Fitting an antibody to a strand-rich face of a Legionella cadherin domain protein

A surface built mostly of beta strands poses a mixed chemical problem. A binder must cover the exposed nonpolar groups while replacing the hydrogen bonds that nearby hydroxyls, charges and backbone atoms make with water. The site on this cadherin domain-containing protein from Legionella was of that kind, with leucine, proline and histidine set among serines, threonines and charged residues. All structures here were predicted, and every outcome was computed from their interfaces rather than measured.

Target sequence: MSKPLSSLLICFISSVVFANQGTKSCKPQVVTPIENWEIVAFNTADIPTSHAFQGENLIYSVKAHPHNKVNQVTIDSNNGRIKIKADGKDNFDVLVHVTNKCGSTSTTFNVQIDEED

Starting antibody Fv: VH: QVQLVESGGGVVRPGRSLRLSCAASGFTFSDSYMNWVRQAPGKGLEWVAYISRGGGSKYYRDSVKGRFTISRDDSKNTLYLQMNSLRTEDTAVYYCARDINYGGGGGEVTSEEHVWGLGTTVTVSS VL: DIVMTQSPLSLSVTPGEPASISCRSSQSPPNPNVFIPLDWYLQKPGHSPQLLIYLRSDRASGVPDRFSGSGSGTEYTLKISRVEAEDVGVYYCMQDRDNRYTFGQGTKLEIK

The prefixes H: and L: mark the antibody's heavy and light chains, and target residues have no prefix. Numbering is sequential along each chain. Each trial altered the baseline, meaning the best design so far.

Trial 1 changed L:Asp96 to Ser and L:Asp98 to Glu, and was expected to reduce affinity greatly. L:Asp96 had formed a salt bridge with Lys63 and hydrogen bonds to His65 and the His67 backbone, while the L:Asp98 backbone bonded to His67. The variant could not be placed reliably, but serine lacks the charge needed to pair with lysine, a plausible cost.

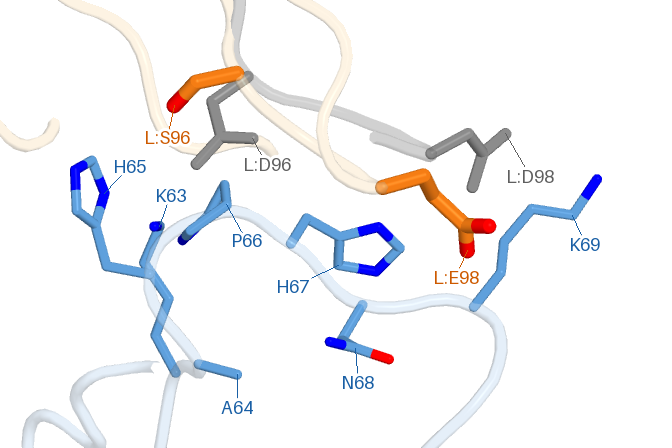
L:Asp96 to Ser and L:Asp98 to Glu are overlaid on the baseline pose near Lys63, His65 and His67, with old side chains gray, new ones orange and target residues blue. These views use one predicted model apiece and draw its polar contacts as dashes; the discussion ignores those that don't recur across predictions.

In trial 2, H:Arg53 to Ser with H:Tyr59 to Asn was expected to reduce affinity sharply. The arginine had only grazed Asn91, Asp93 and Asn110, whereas the tyrosine hydrogen-bonded to Asp90. The shorter asparagine may not have reached as far, though no dependable complex emerged to show this.

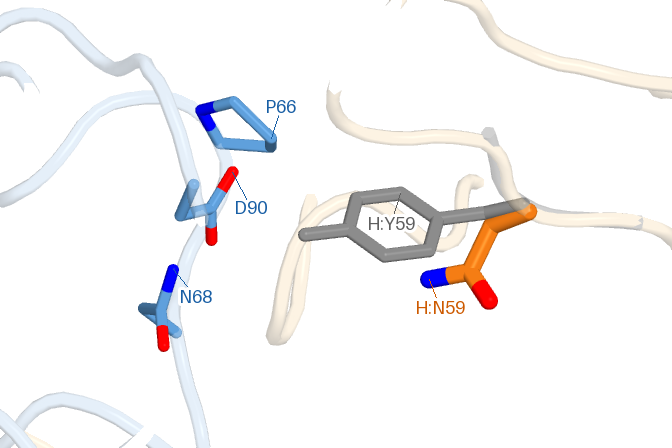
H:Tyr59 to Asn is overlaid on the baseline pose near Pro66, Asn68 and Asp90.

Trial 3 combined H:Arg53 to Tyr, H:Val109 to Thr and L:Pro37 to Trp, with a large expected reduction in affinity. The valine had rested against Leu95, Ser106 and Thr107, and the proline against Lys63. The new arrangement was uncertain, but threonine may have disturbed a nonpolar contact, or tryptophan may have lacked room.

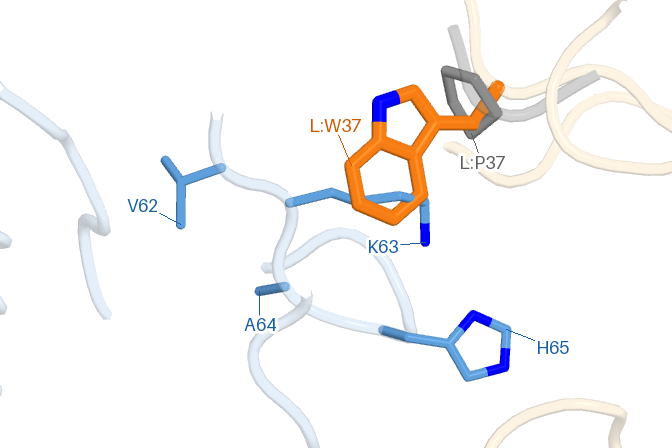
L:Pro37 to Trp is overlaid on the baseline pose beside Val62, Lys63 and His65.

H:Gly103 to Tyr, H:Gly105 to Glu and L:Asp98 to Ser made up trial 4, which was expected to reduce affinity greatly. Both glycines had brushed Thr108, and the aspartate lay against Lys69. No reliable pose resulted. Glycine permits unusual backbone angles, so added side chains may have distorted the third heavy-chain loop.

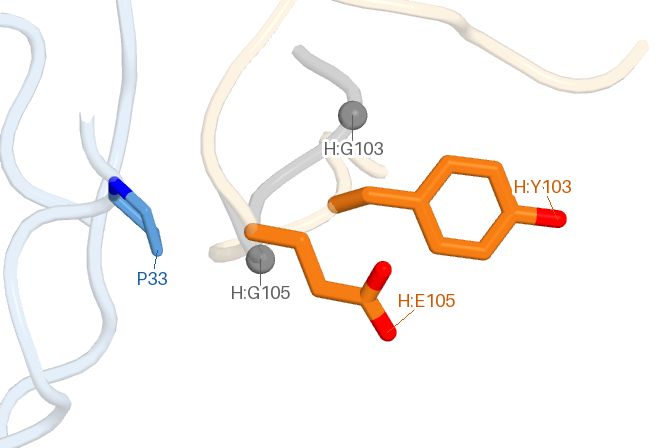
H:Gly103 to Tyr and H:Gly105 to Glu are shown with Pro33.

Trial 5, H:Tyr59 to Lys with H:Tyr102 to Asn, was expected to reduce affinity steeply. It removed both the hydroxyl that bonded to Asp90 and the ring that covered His65, Leu95 and Thr108. Lost aromatic packing was a reasonable explanation, although the variant's own contacts were unresolved.

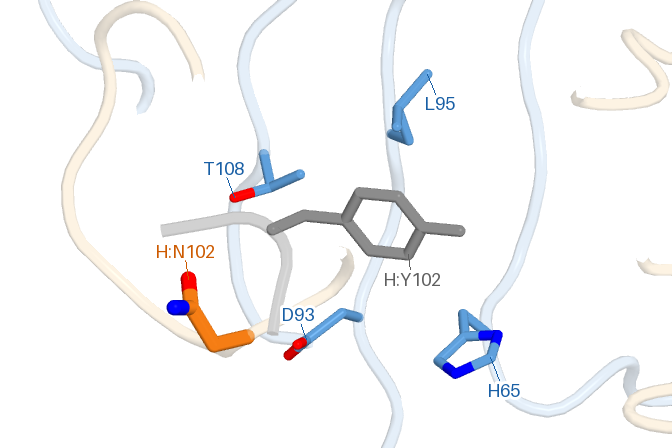
H:Tyr102 to Asn is shown among His65, Asp93, Leu95 and Thr108.

For H:Arg53 to Asp and L:Asp98 to Leu, in trial 6, a large reduction in affinity was expected. The complex was poorly defined. A new carboxylate near Asp93 could have been repelled, and leucine would have offered Lys69 no complementary charge.

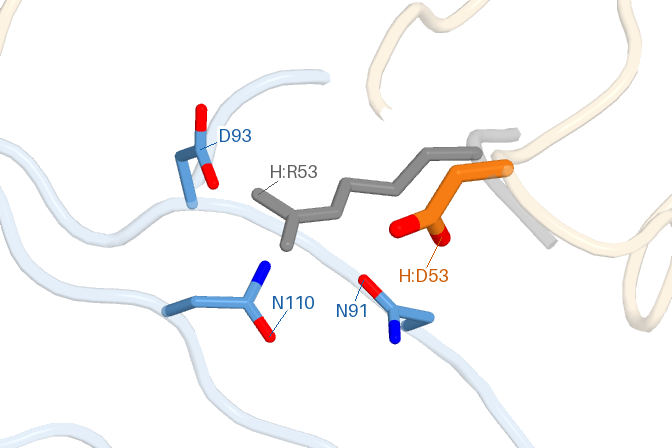
H:Arg53 to Asp is overlaid on the baseline pose near Asn91, Asp93 and Asn110.

Trial 7 paired H:Arg53 to Tyr with L:Asn99 to Gln and was expected to reduce affinity greatly. The arginine's contacts had been slight, and the asparagine bonded to His67 backbone to backbone, as glutamine also could. These contacts did not explain the result, and the variant gave no trustworthy pose.

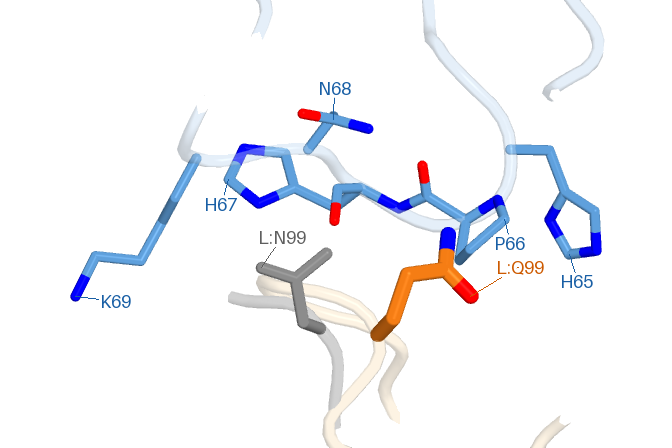
L:Asn99 to Gln is overlaid on the baseline pose near Pro66, His67 and Asn68.

In trial 8, L:Asn33 to Gln, L:Phe35 to Gln and L:Arg97 to Thr were together expected to reduce affinity sharply. The asparagine had lightly touched Val62 and the arginine His67, but the phenylalanine nestled against Val62, Lys63, Leu95 and His97. A flexible amide probably replaced that ring poorly, though the new geometry was uncertain.

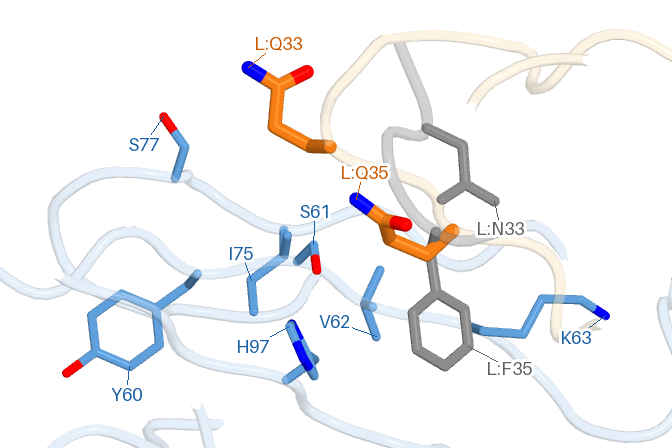
L:Phe35 to Gln and L:Asn33 to Gln are shown with Val62, Lys63, Ile75 and His97.

Trial 9 changed H:Ser57 to Thr and H:Val109 to Ile, and was expected to reduce affinity. Threonine kept the hydrogen bond to Asp90, but isoleucine lost valine's packing against Leu95, Ser106 and Thr107, suggesting little room for an extra carbon. Elsewhere, H:Tyr59 gained a bond to the His67 backbone, and L:Asp98 lost its bond to that residue.

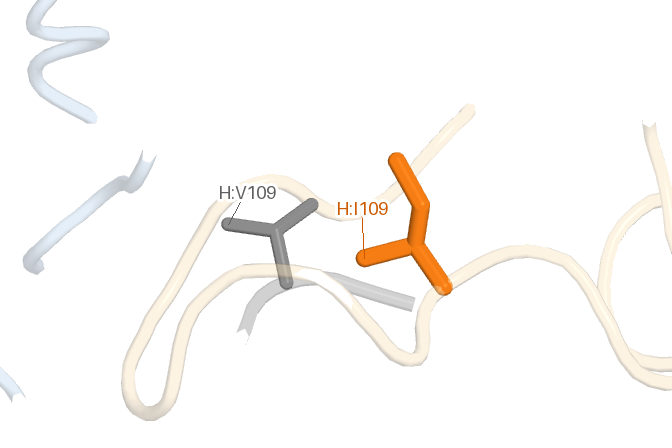
H:Val109 to Ile is shown with the old binder overlaid on the new pose and no target residue close enough to draw.

H:Gly103 to Glu and L:Asp96 to Gln, in trial 10, were expected to reduce affinity greatly. No convincing complex was obtained. Glutamine, like serine before it, could not preserve the Lys63 salt bridge, although replacing the glycine near Thr108 may also have mattered.

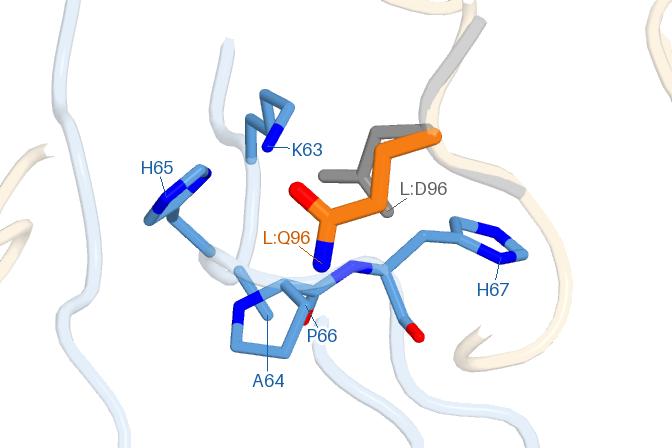
L:Asp96 to Gln is overlaid on the baseline pose near Lys63, His65 and His67.

Trial 11 changed H:Ser57 to Asp and L:Arg100 to Leu, and was expected to enhance affinity greatly. H:Asp57 traded serine's hydrogen bond to Asp90 for packing against Pro66, despite lying near the like charge of Asp90. L:Asn99 also gained contact with Pro66, while L:Asp98 lost its backbone bond to His67. Neither L:Arg100 nor its replacement touched the target steadily. Better enclosure of the proline may have helped, but an indirect effect of the leucine was also possible. Both substitutions entered the baseline.

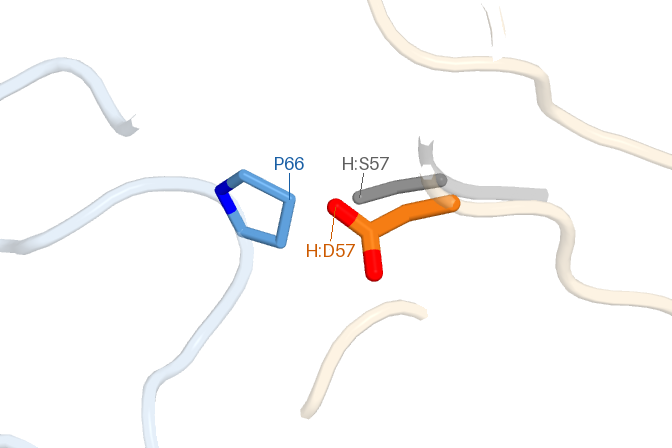
H:Ser57 to Asp is shown beside Pro66, with the old binder overlaid on the new pose.

Against this baseline, trial 12 introduced H:Tyr33 to Pro, H:Asn101 to Pro and L:Tyr101 to Phe, with a large expected reduction in affinity. H:Tyr33 had packed against His65 and Asp93 and bonded to the His65 backbone, L:Tyr101 had bonded to His65, and H:Asn101 had skimmed Leu95 and Thr108. None of the replacements held a steady contact. H:Tyr102 also left His65, though its backbone gained a bond to Thr108. Dismantling the contacts around His65 was a likely cause.

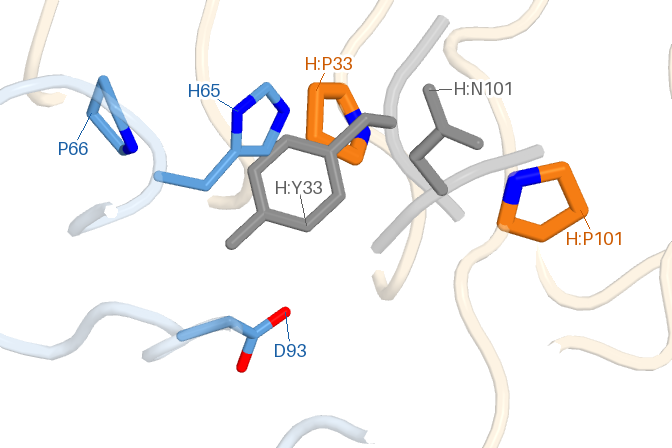
H:Tyr33 to Pro and H:Asn101 to Pro are shown with His65, Pro66 and Asp93.

Trial 13, H:Tyr59 to Trp with L:Leu55 to Met, was expected to reduce affinity steeply. In the baseline, the tyrosine lay against Pro66 and the leucine against Leu95. The variant could not be positioned with confidence. Since both replacements were hydrophobic, shape may have mattered more than nonpolar character alone.

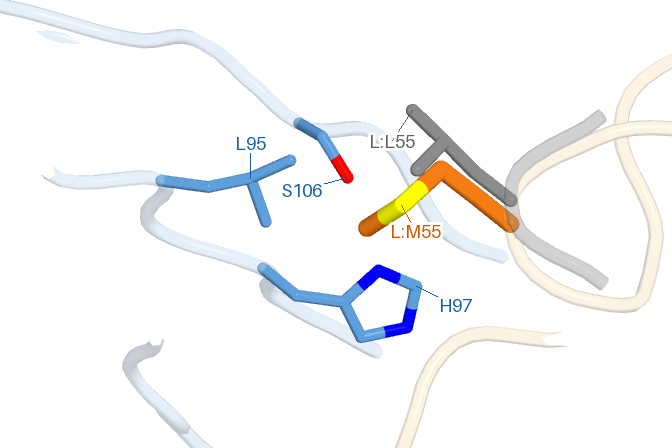
L:Leu55 to Met is overlaid on the baseline pose near Leu95, His97 and Ser106.

In trial 14, L:Phe35 to Thr, L:Asn99 to Met and L:Tyr101 to Leu were expected to reduce affinity greatly. The phenylalanine had covered Ser61, Leu95 and His97, the asparagine had bonded to the His67 backbone, and the tyrosine to His65. The new contacts were unknown, but a smaller side chain and two nonpolar ones seemed unlikely to fill those roles.

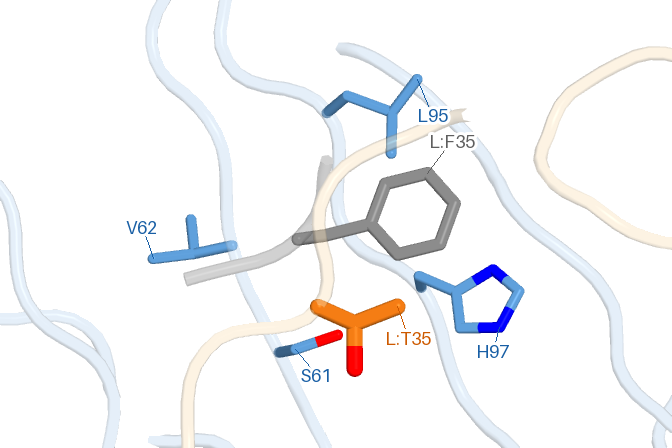
L:Phe35 to Thr is overlaid on the baseline pose among Ser61, Val62, Leu95 and His97.

Trial 15 combined H:Glu113 to Gln, L:Asn31 to Ser and L:Ser57 to Arg, and was expected to enhance affinity. The first two positions had no steady target contact before or after. Whereas L:Ser57 had only grazed Ser104, the longer arginine lay against Gly103 and hydrogen-bonded to the backbones of Asn100 and Gly103. Its neighbor L:Asp58 gained a bond to Ser104. Guanidinium groups suit exposed carbonyls, making arginine a plausible contributor, though its effect was not isolated. All three substitutions were carried forward.

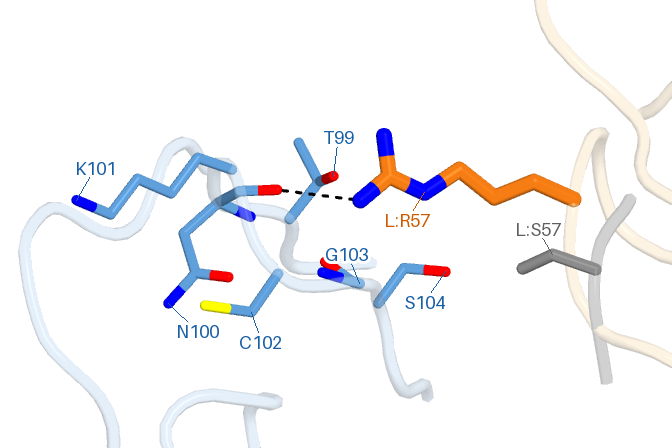
L:Ser57 to Arg is shown beside Asn100, Gly103 and Ser104.

Trial 16 changed H:Asp57 to Ser, H:Asn101 to Asp and L:Arg97 to Glu, and was expected to reduce affinity sharply. The restored serine lost aspartate's contact with Pro66, and neither new acid engaged the target steadily. H:Tyr33 lost its hold on His65, and L:Arg57 its bond to Asn100, although H:Tyr102 gained packing against Thr108. Such scattered changes suggested a shift across the interface, and the baseline was kept.

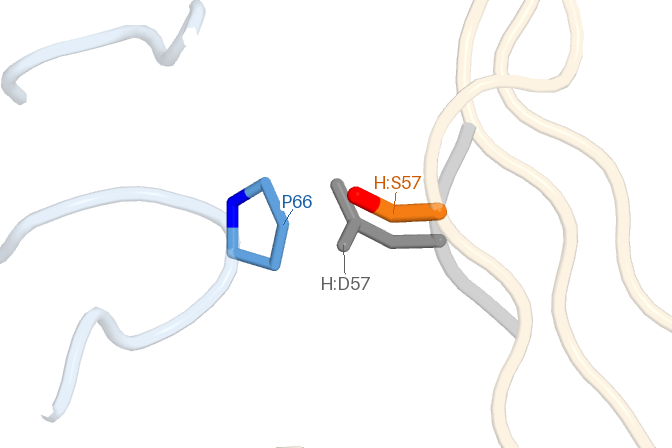
H:Asp57 to Ser is shown beside Pro66.

The best design was that of trial 15, carrying H:Asp57, H:Gln113, L:Ser31, L:Arg57 and L:Leu100. Together these substitutions were expected to enhance affinity greatly over the start, and the interface was predicted with confidence.

Final design: VH: QVQLVESGGGVVRPGRSLRLSCAASGFTFSDSYMNWVRQAPGKGLEWVAYISRGGGDKYYRDSVKGRFTISRDDSKNTLYLQMNSLRTEDTAVYYCARDINYGGGGGEVTSEQHVWGLGTTVTVSS VL: DIVMTQSPLSLSVTPGEPASISCRSSQSPPSPNVFIPLDWYLQKPGHSPQLLIYLRRDRASGVPDRFSGSGSGTEYTLKISRVEAEDVGVYYCMQDRDNLYTFGQGTKLEIK

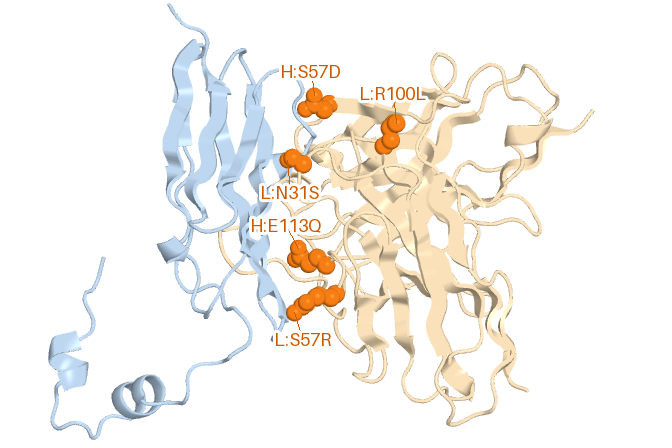
The final complex is shown with the target pale blue, the binder pale orange and the side chains that differ from the start as orange spheres.

The predictions favored a binder that surrounded His65 and Pro66, using the tyrosines at H:33, H:50, H:59 and H:102 together with H:Asp57 and L:Asn99. They also favored an aromatic ring at L:35 over Leu95 and His97, a carboxylate at L:96 opposite Lys63, and a compact valine at H:109 against Ser106 and Thr107. A long hydrogen-bond donor at L:57 extended the interface to the backbone around Gly103. Because substitutions came in groups, each preference remained an inference. On that evidence, the changes to avoid were stripping the contacting rings, neutralizing L:Asp96, replacing H:Gly103 or H:Gly105, and enlarging side chains already packed against the target.